# Designing a minibinder for ferrous iron transport protein A

The target is bacterial ferrous iron transport protein A.

Target sequence: MKRLSQIKQGRLVRIISFDNNDLLLKLMEMGCLPGESIKIDQIAPLGDPISIAVAGYSLSLRLSEADSIFVEELS

Starting binder sequence: SAEEENAKLVASGRRLTRIAKRYRRERPNMSVESYRFFINLMQEFINSLRAIPPSDDADEAIDDLEDIRDLYIEDLEDALQ

The two are predicted to dock like this:
């Protein structure tokens, strides 16, 4: 089990859990539930922010936000 | 401060109630895993709200979460049949 901040660009992951409820609620409001696959679209040159594709949206996350998300790699 | 953190917890509980009500109306045939996720999350918020000093706002947030959680439990039972 890894943090989303540890995943390389282009990988597919599934959200397992969060240690920050504000981000969780934000994602749920956007229609994204844990258990859905997400893809790391882009990682900025300095590693912050990252862009993810989830539930038909592109979402930009700070590295500190991504550190709060536990995932498993799907491939 | 503790008072600010408690108010944020109440606000988050109310936000979760709103989200859960919208999902129930808009996505009435979720998976068993999704129903369990919502129920566990709502229970986690209820437990957290019960751990802060009582207030009318916290009590209302708890009642609202318990109400929608109970509906989700019924939905989960239906999905398991």

All structures and binding effects here are computed, not measured.

## Round 1

Which way does predicted binding move on changing proline 28 to lysine in a binder loop?

Result: Neither way, to any clear degree. Neither residue makes lasting contact with the target, so the added charge has no evident partner. Binder Phe37 gains contact with target Leu33, but the starting sequence remains the working design.

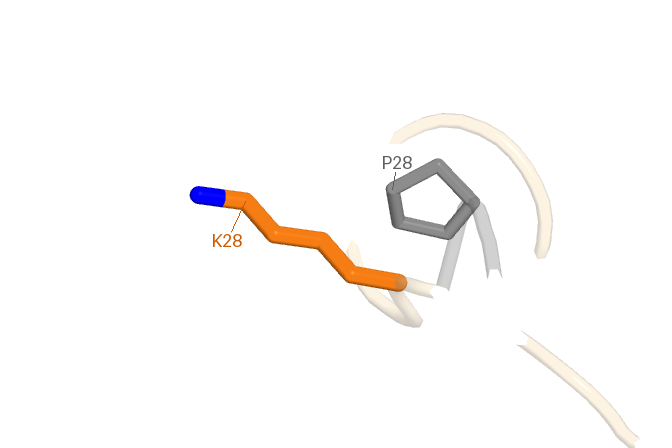
Proline 28 to lysine, with the old side chain gray and the new orange; target residues, blue in close-ups, are too distant to appear. Each close-up shows one of several predicted models, with close polar atoms joined by dashes; the text counts only contacts that most of the models share.

## Round 2

What is the predicted effect on binding of serine 12 to valine in the binder's first helix, with arginine 27 to serine in its loop?

Result: Negative. Binder Ser12 only grazes target Asp22 and Leu25, whereas Val12 rests against Leu25. Binder Arg27 lightly touches target Gly31 and Glu36, and the shorter serine loses both. That loss may outweigh the new packing, but the mutations are not tested separately. Both are dropped.

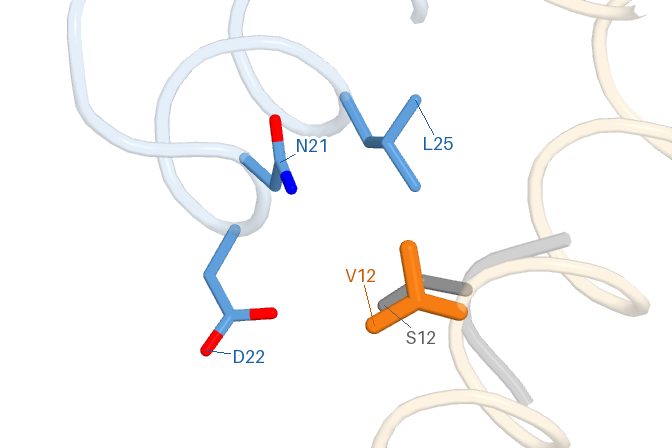
Serine 12 to valine, beside target Asn21, Asp22 and Leu25.

## Round 3

Is methionine 30 to valine in the binder's loop, with phenylalanine 37 to leucine in its second helix, enhancing, neutral or detrimental for modelled affinity?

Result: Detrimental. Binder Phe37 lies against target Leu24, Met28 and Pro34, while Leu37 meets Pro34 and Gly35 instead. Binder Val30 loses methionine's faint touch on target Leu33. Elsewhere, binder Tyr23 gains a hydrogen bond to the backbone of target Gly31, and binder Arg15 stops packing against target Glu29. Leucine may cover too little of the hydrophobic patch, though either mutation could contribute. Neither is kept.

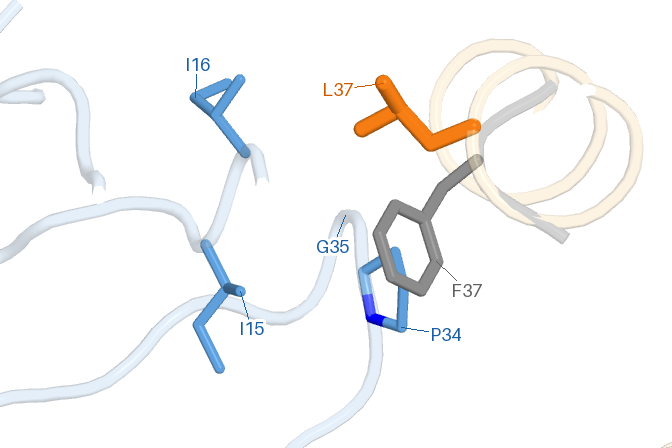
Phenylalanine 37 to leucine, with the old binder laid onto the new pose, near target Ile15, Ile16, Pro34 and Gly35.

## Round 4

Would isoleucine 19 to lysine and tyrosine 23 to phenylalanine, both in the first helix, likely compromise the binder's hold?

Result: Yes, the predicted hold is far weaker. In the working design, Ile19 contacts target Leu25, Met28 and Glu29. Binder Tyr23 packs against target Met28, Gly31 and Leu33 and hydrogen bonds to the Met28 backbone. The variant cannot be placed reliably, so its contacts are unknown. Burying a charge and removing a hydrogen-bonding hydroxyl are both plausible costs. The pair is discarded.

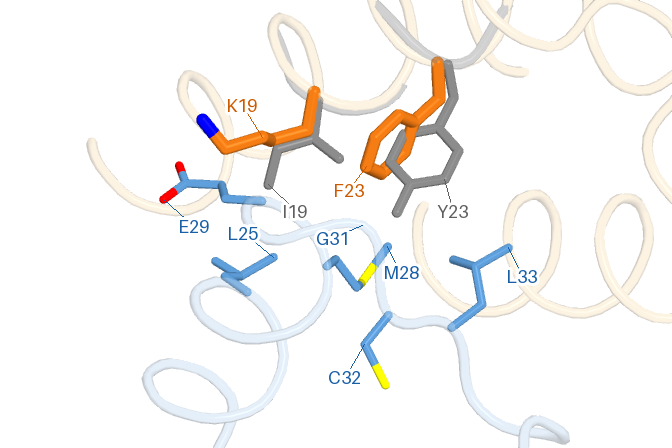
Isoleucine 19 to lysine and tyrosine 23 to phenylalanine, laid onto the earlier pose, near target Leu25, Met28, Glu29, Gly31 and Leu33.

## Round 5

In which direction, if any, does serine 34 to glutamine in the binder's second helix shift binding?

Result: Upward; predicted binding improves. Binder Ser34 hardly reaches target Leu33. The longer Gln34 packs against it and hydrogen bonds to the backbone of target Pro34, suggesting that reach and a polar tip both help here. Binder Phe37 also gains target Phe18 and Leu33, while binder Phe45 loses target Asn21. Gln34 enters the working design.

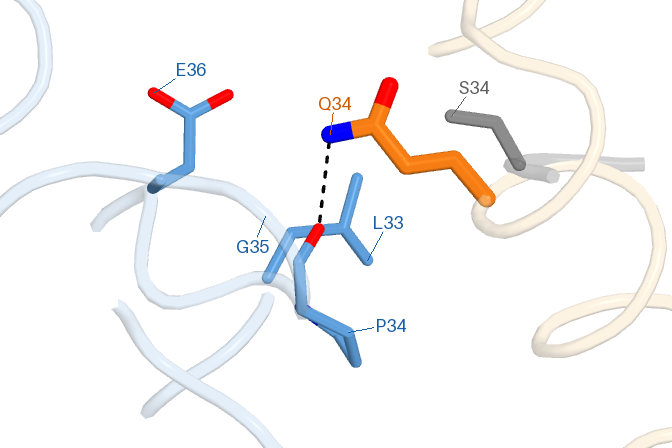
Serine 34 to glutamine, beside target Leu33, Pro34, Gly35 and Glu36.

## Round 6

What is the expected effect on binding of isoleucine 19 to tyrosine in the binder's first helix, with phenylalanine 45 to leucine in its second?

Result: Strongly negative. Binder Ile19 sits within the interface, while Phe45 now only brushes target Leu25. No dependable bound arrangement emerges for the variant. Both pairs that replace Ile19 fare very badly, which hints that this site suits a compact hydrophobic side chain, although neither isolates it. The working design stands.

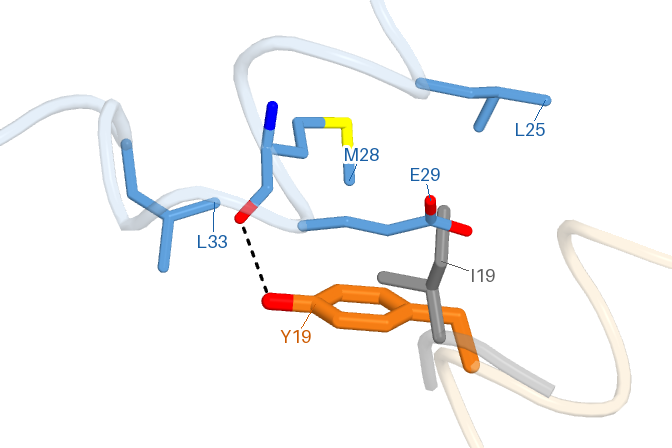
Isoleucine 19 to tyrosine, among target Leu25, Met28, Glu29 and Leu33.

## Round 7

How would you classify alanine 79 to leucine, in the binder's third helix, for predicted affinity: enhancing, neutral or detrimental?

Result: Neutral. Neither side chain settles against the target, so the extra hydrophobic surface appears to have nothing to cover there. The binder keeps Ala79.

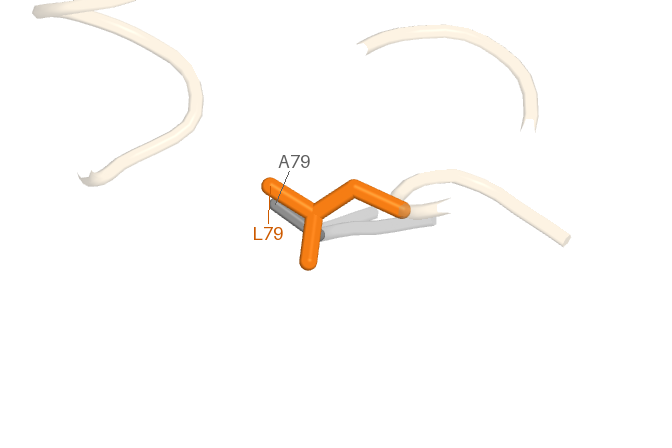
Alanine 79 to leucine, with no target residue near enough to draw.

## Round 8

Is methionine 30 to leucine, in the loop, likely to loosen the binder's hold?

Result: Unlikely; the modelled hold stays about the same. Both hydrophobic side chains just skim target Leu33. Binder Phe37 loses contact with target Phe18 at no evident cost. Met30 stays in the working design.

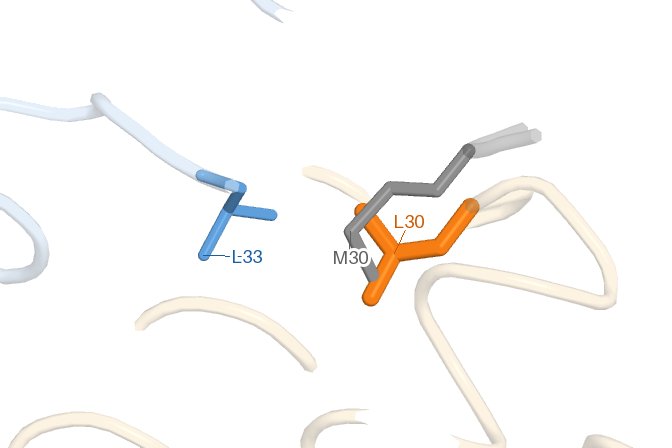
Methionine 30 to leucine, next to target Leu33.

## Round 9

Which way does binding go with arginine 15 to glutamine in the binder's first helix and phenylalanine 37 to aspartate in its second?

Result: Downward; computed binding deteriorates. Binder Phe37 spans target Phe18, Leu24, Met28, Leu33 and Pro34, but Asp37 merely grazes Pro34. Binder Gln15 still meets target Leu25 and trades arginine's salt bridge to target Glu29 for a hydrogen bond. Binder Gln34 loses its backbone hydrogen bond, and new packing by binder Arg22, Tyr23 and Phe45 does not compensate. A small charged residue probably suits the hydrophobic patch poorly, though the lost salt bridge may also matter. Neither mutation is retained.

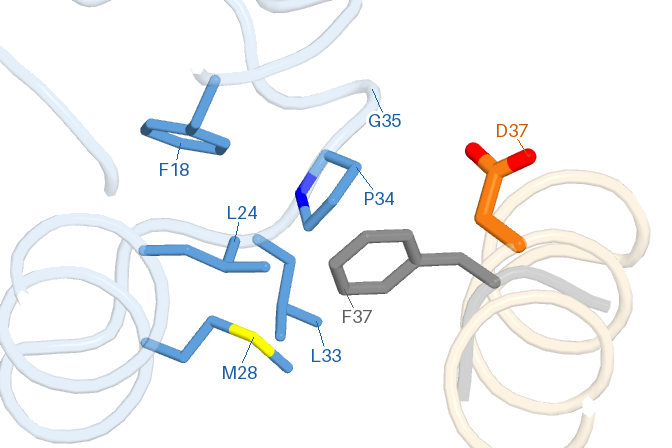
Phenylalanine 37 to aspartate, facing target Phe18, Leu24, Met28, Leu33, Pro34 and Gly35.

## Round 10

How does asparagine 29 to aspartate, in the binder's loop, affect predicted binding?

Result: Neutral. The mutation adds a negative charge with little change of shape, at a position with no stable target contact before or after. The working design is unchanged.

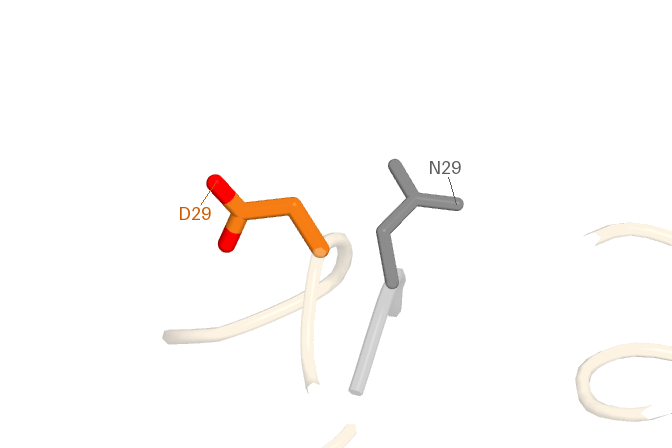
Asparagine 29 to aspartate, with no target residue in drawing range.

## Round 11

For computed affinity, is leucine 16 to isoleucine in the binder's first helix, with phenylalanine 37 to leucine in its second, enhancing, neutral or detrimental?

Result: Detrimental. Binder Ile16 preserves the contact with target Leu25. Binder Leu37 keeps target Leu33 and Pro34 but gives up Phe18, Leu24 and Met28, while binder Arg22 gains packing against target Glu29. Replacing Phe37 again accompanies a setback, so the missing ring is the likelier cause, without being isolated. Both mutations are set aside.

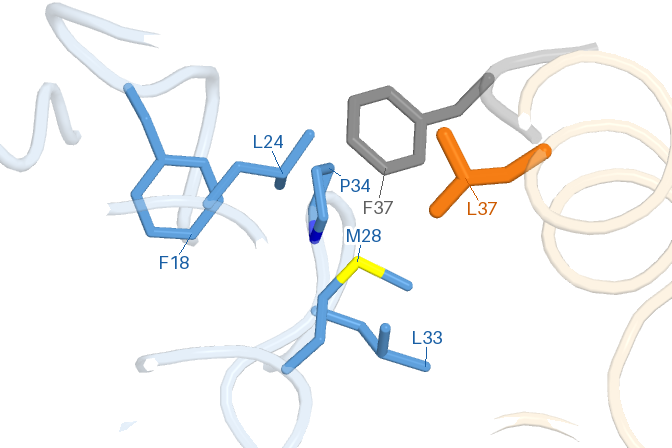
Phenylalanine 37 to leucine, facing target Phe18, Leu24, Met28, Leu33 and Pro34.

## Round 12

Would glutamate 3 to alanine and arginine 15 to tyrosine, both in the first helix, be likely to weaken the binder's grip?

Result: Unlikely; the grip is predicted to tighten. Binder Arg15 contacts target Leu25 and forms a salt bridge with target Glu29. Tyr15 packs against both and hydrogen bonds to Glu29, offering a broad ring along with a polar group. Binder position 3 has no lasting target contact either way, so tyrosine is the more plausible contributor, though it is not tested alone. Both mutations join the working design.

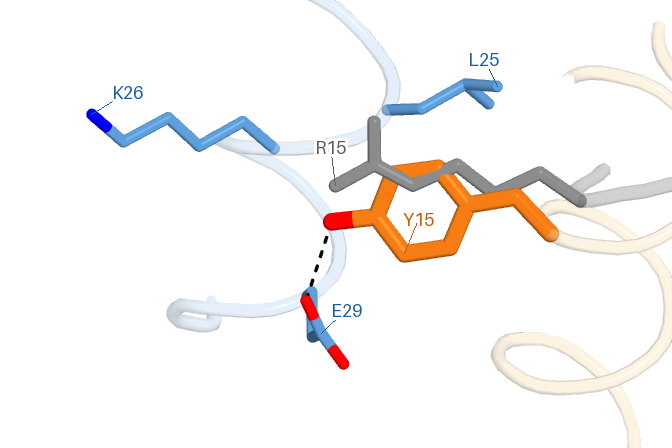
Arginine 15 to tyrosine, beside target Leu25, Lys26 and Glu29.

## Round 13

Does asparagine 47 to aspartate, in the binder's second helix, move binding up, down or neither?

Result: Neither; predicted binding is essentially level. This helix supplies several interface residues, but position 47 does not engage the target as either an amide or an acid. The binder retains Asn47.

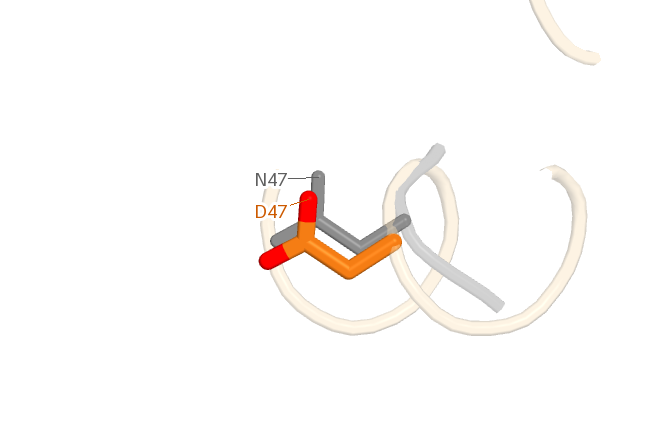
Asparagine 47 to aspartate, with no target residue close enough to show.

## Round 14

What word describes the modelled effect on binding of serine 12 to aspartate in the binder's first helix, with phenylalanine 45 to isoleucine in its second?

Result: Positive. Both old residues only brush target Leu25. Binder Asp12 now packs against it, Ile45 makes no steady contact, and binder Ile19 loses target Met28. These contacts do not readily explain the gain, since valine at position 12 also meets Leu25 in an unsuccessful pair. Both mutations are carried forward, with their separate contributions unknown.

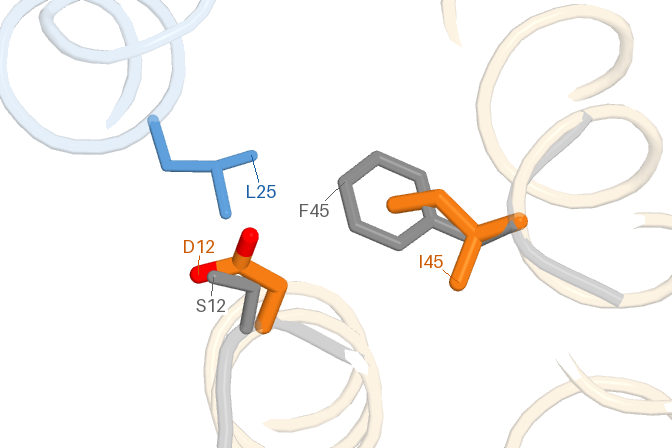
Serine 12 to aspartate and phenylalanine 45 to isoleucine, with target Leu25.

## Round 15

Are arginine 18 to tyrosine and arginine 22 to threonine, together in the binder's first helix, enhancing, neutral or detrimental for expected affinity?

Result: Neutral. Binder Arg18 forms a salt bridge with target Glu29, which Tyr18 scarcely touches. Binder Thr22 loses arginine's light contact with the same glutamate. The bridge seems dispensable in this pair, perhaps because binder Tyr15 already engages Glu29. The working design keeps both arginines.

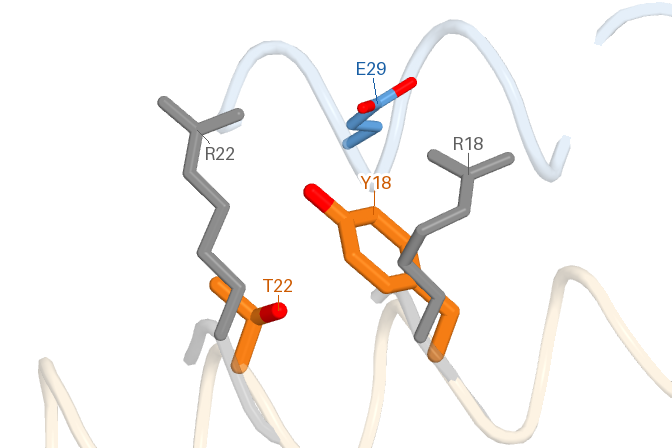
Arginine 18 to tyrosine and arginine 22 to threonine, near target Glu29.

## Round 16

Would tyrosine 15 to lysine in the first helix, with isoleucine 45 to tyrosine in the second, likely compromise the binder's hold?

Result: Yes, a weaker hold is predicted. Binder Lys15 keeps target Leu25 but loses tyrosine's packing and hydrogen bond with target Glu29, forming no salt bridge despite its charge. Binder Tyr45 gains only glancing contact with target Asn21 and Leu25, and binder Ile19 regains target Met28. Losing the Glu29 contacts may explain the decline, though Tyr45 could share responsibility. Neither mutation is adopted.

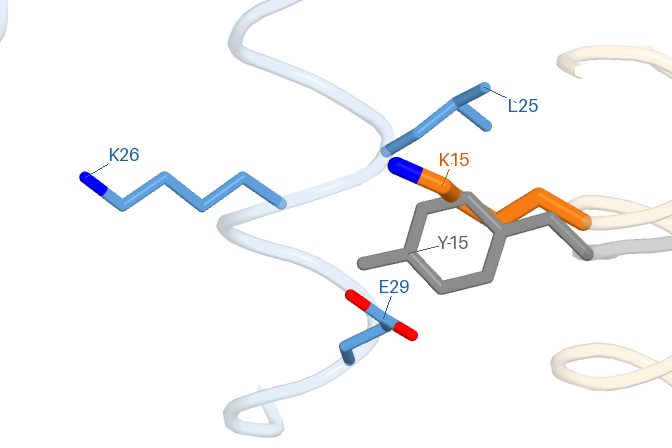
Tyrosine 15 to lysine, beside target Leu25, Lys26 and Glu29.

## The final design

The overall best is the working design from round 14, predicted to bind far better than the start, with a confidently modelled interface. It carries glutamate 3 to alanine, serine 12 to aspartate, arginine 15 to tyrosine, serine 34 to glutamine and phenylalanine 45 to isoleucine.

Final binder sequence: SAAEENAKLVADGRYLTRIAKRYRRERPNMSVEQYRFFINLMQEIINSLRAIPPSDDADEAIDDLEDIRDLYIEDLEDALQ

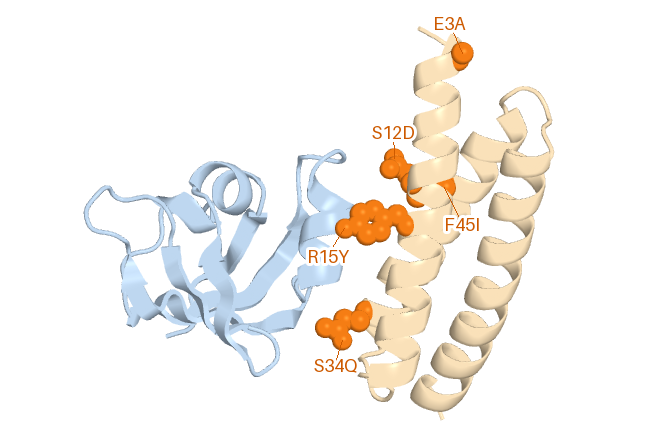
The whole final complex, with the target pale blue, the binder pale orange and side chains that differ from the start as orange spheres.

## What this target wants from a binder

The predictions favor covering the target's hydrophobic surface around Leu24, Leu25, Met28 and Leu33. On the binder's first helix, that means aliphatic side chains at Leu16 and Ile19, and rings with hydroxyls at Tyr15 and Tyr23, which hydrogen bond to target Glu29 and the Met28 backbone respectively. On the second helix, it means an aromatic Phe37 supported by hydrophobic Phe38 and Leu41, although those two neighbors are never varied.

Around this core, the predictions favor a long polar side chain at binder position 34, where glutamine is the only gain traced to a single mutation. In the final model it hydrogen bonds to target Glu36 and the Pro34 backbone. Binder Lys8, Arg18 and Arg27 form salt bridges with target Asp22, Glu29 and Glu36 respectively, though the Arg18 bridge appears optional. Binder Asp12 and Ile45 are favored as a pair, for unclear reasons.

On the evidence of paired mutations, the binder should avoid leucine or aspartate at 37, lysine in place of Tyr15, and especially charge or bulk at 19 and loss of the Tyr23 hydroxyl. Single mutations away from the interface, at binder positions 28, 29, 47 and 79, leave predicted binding about the same.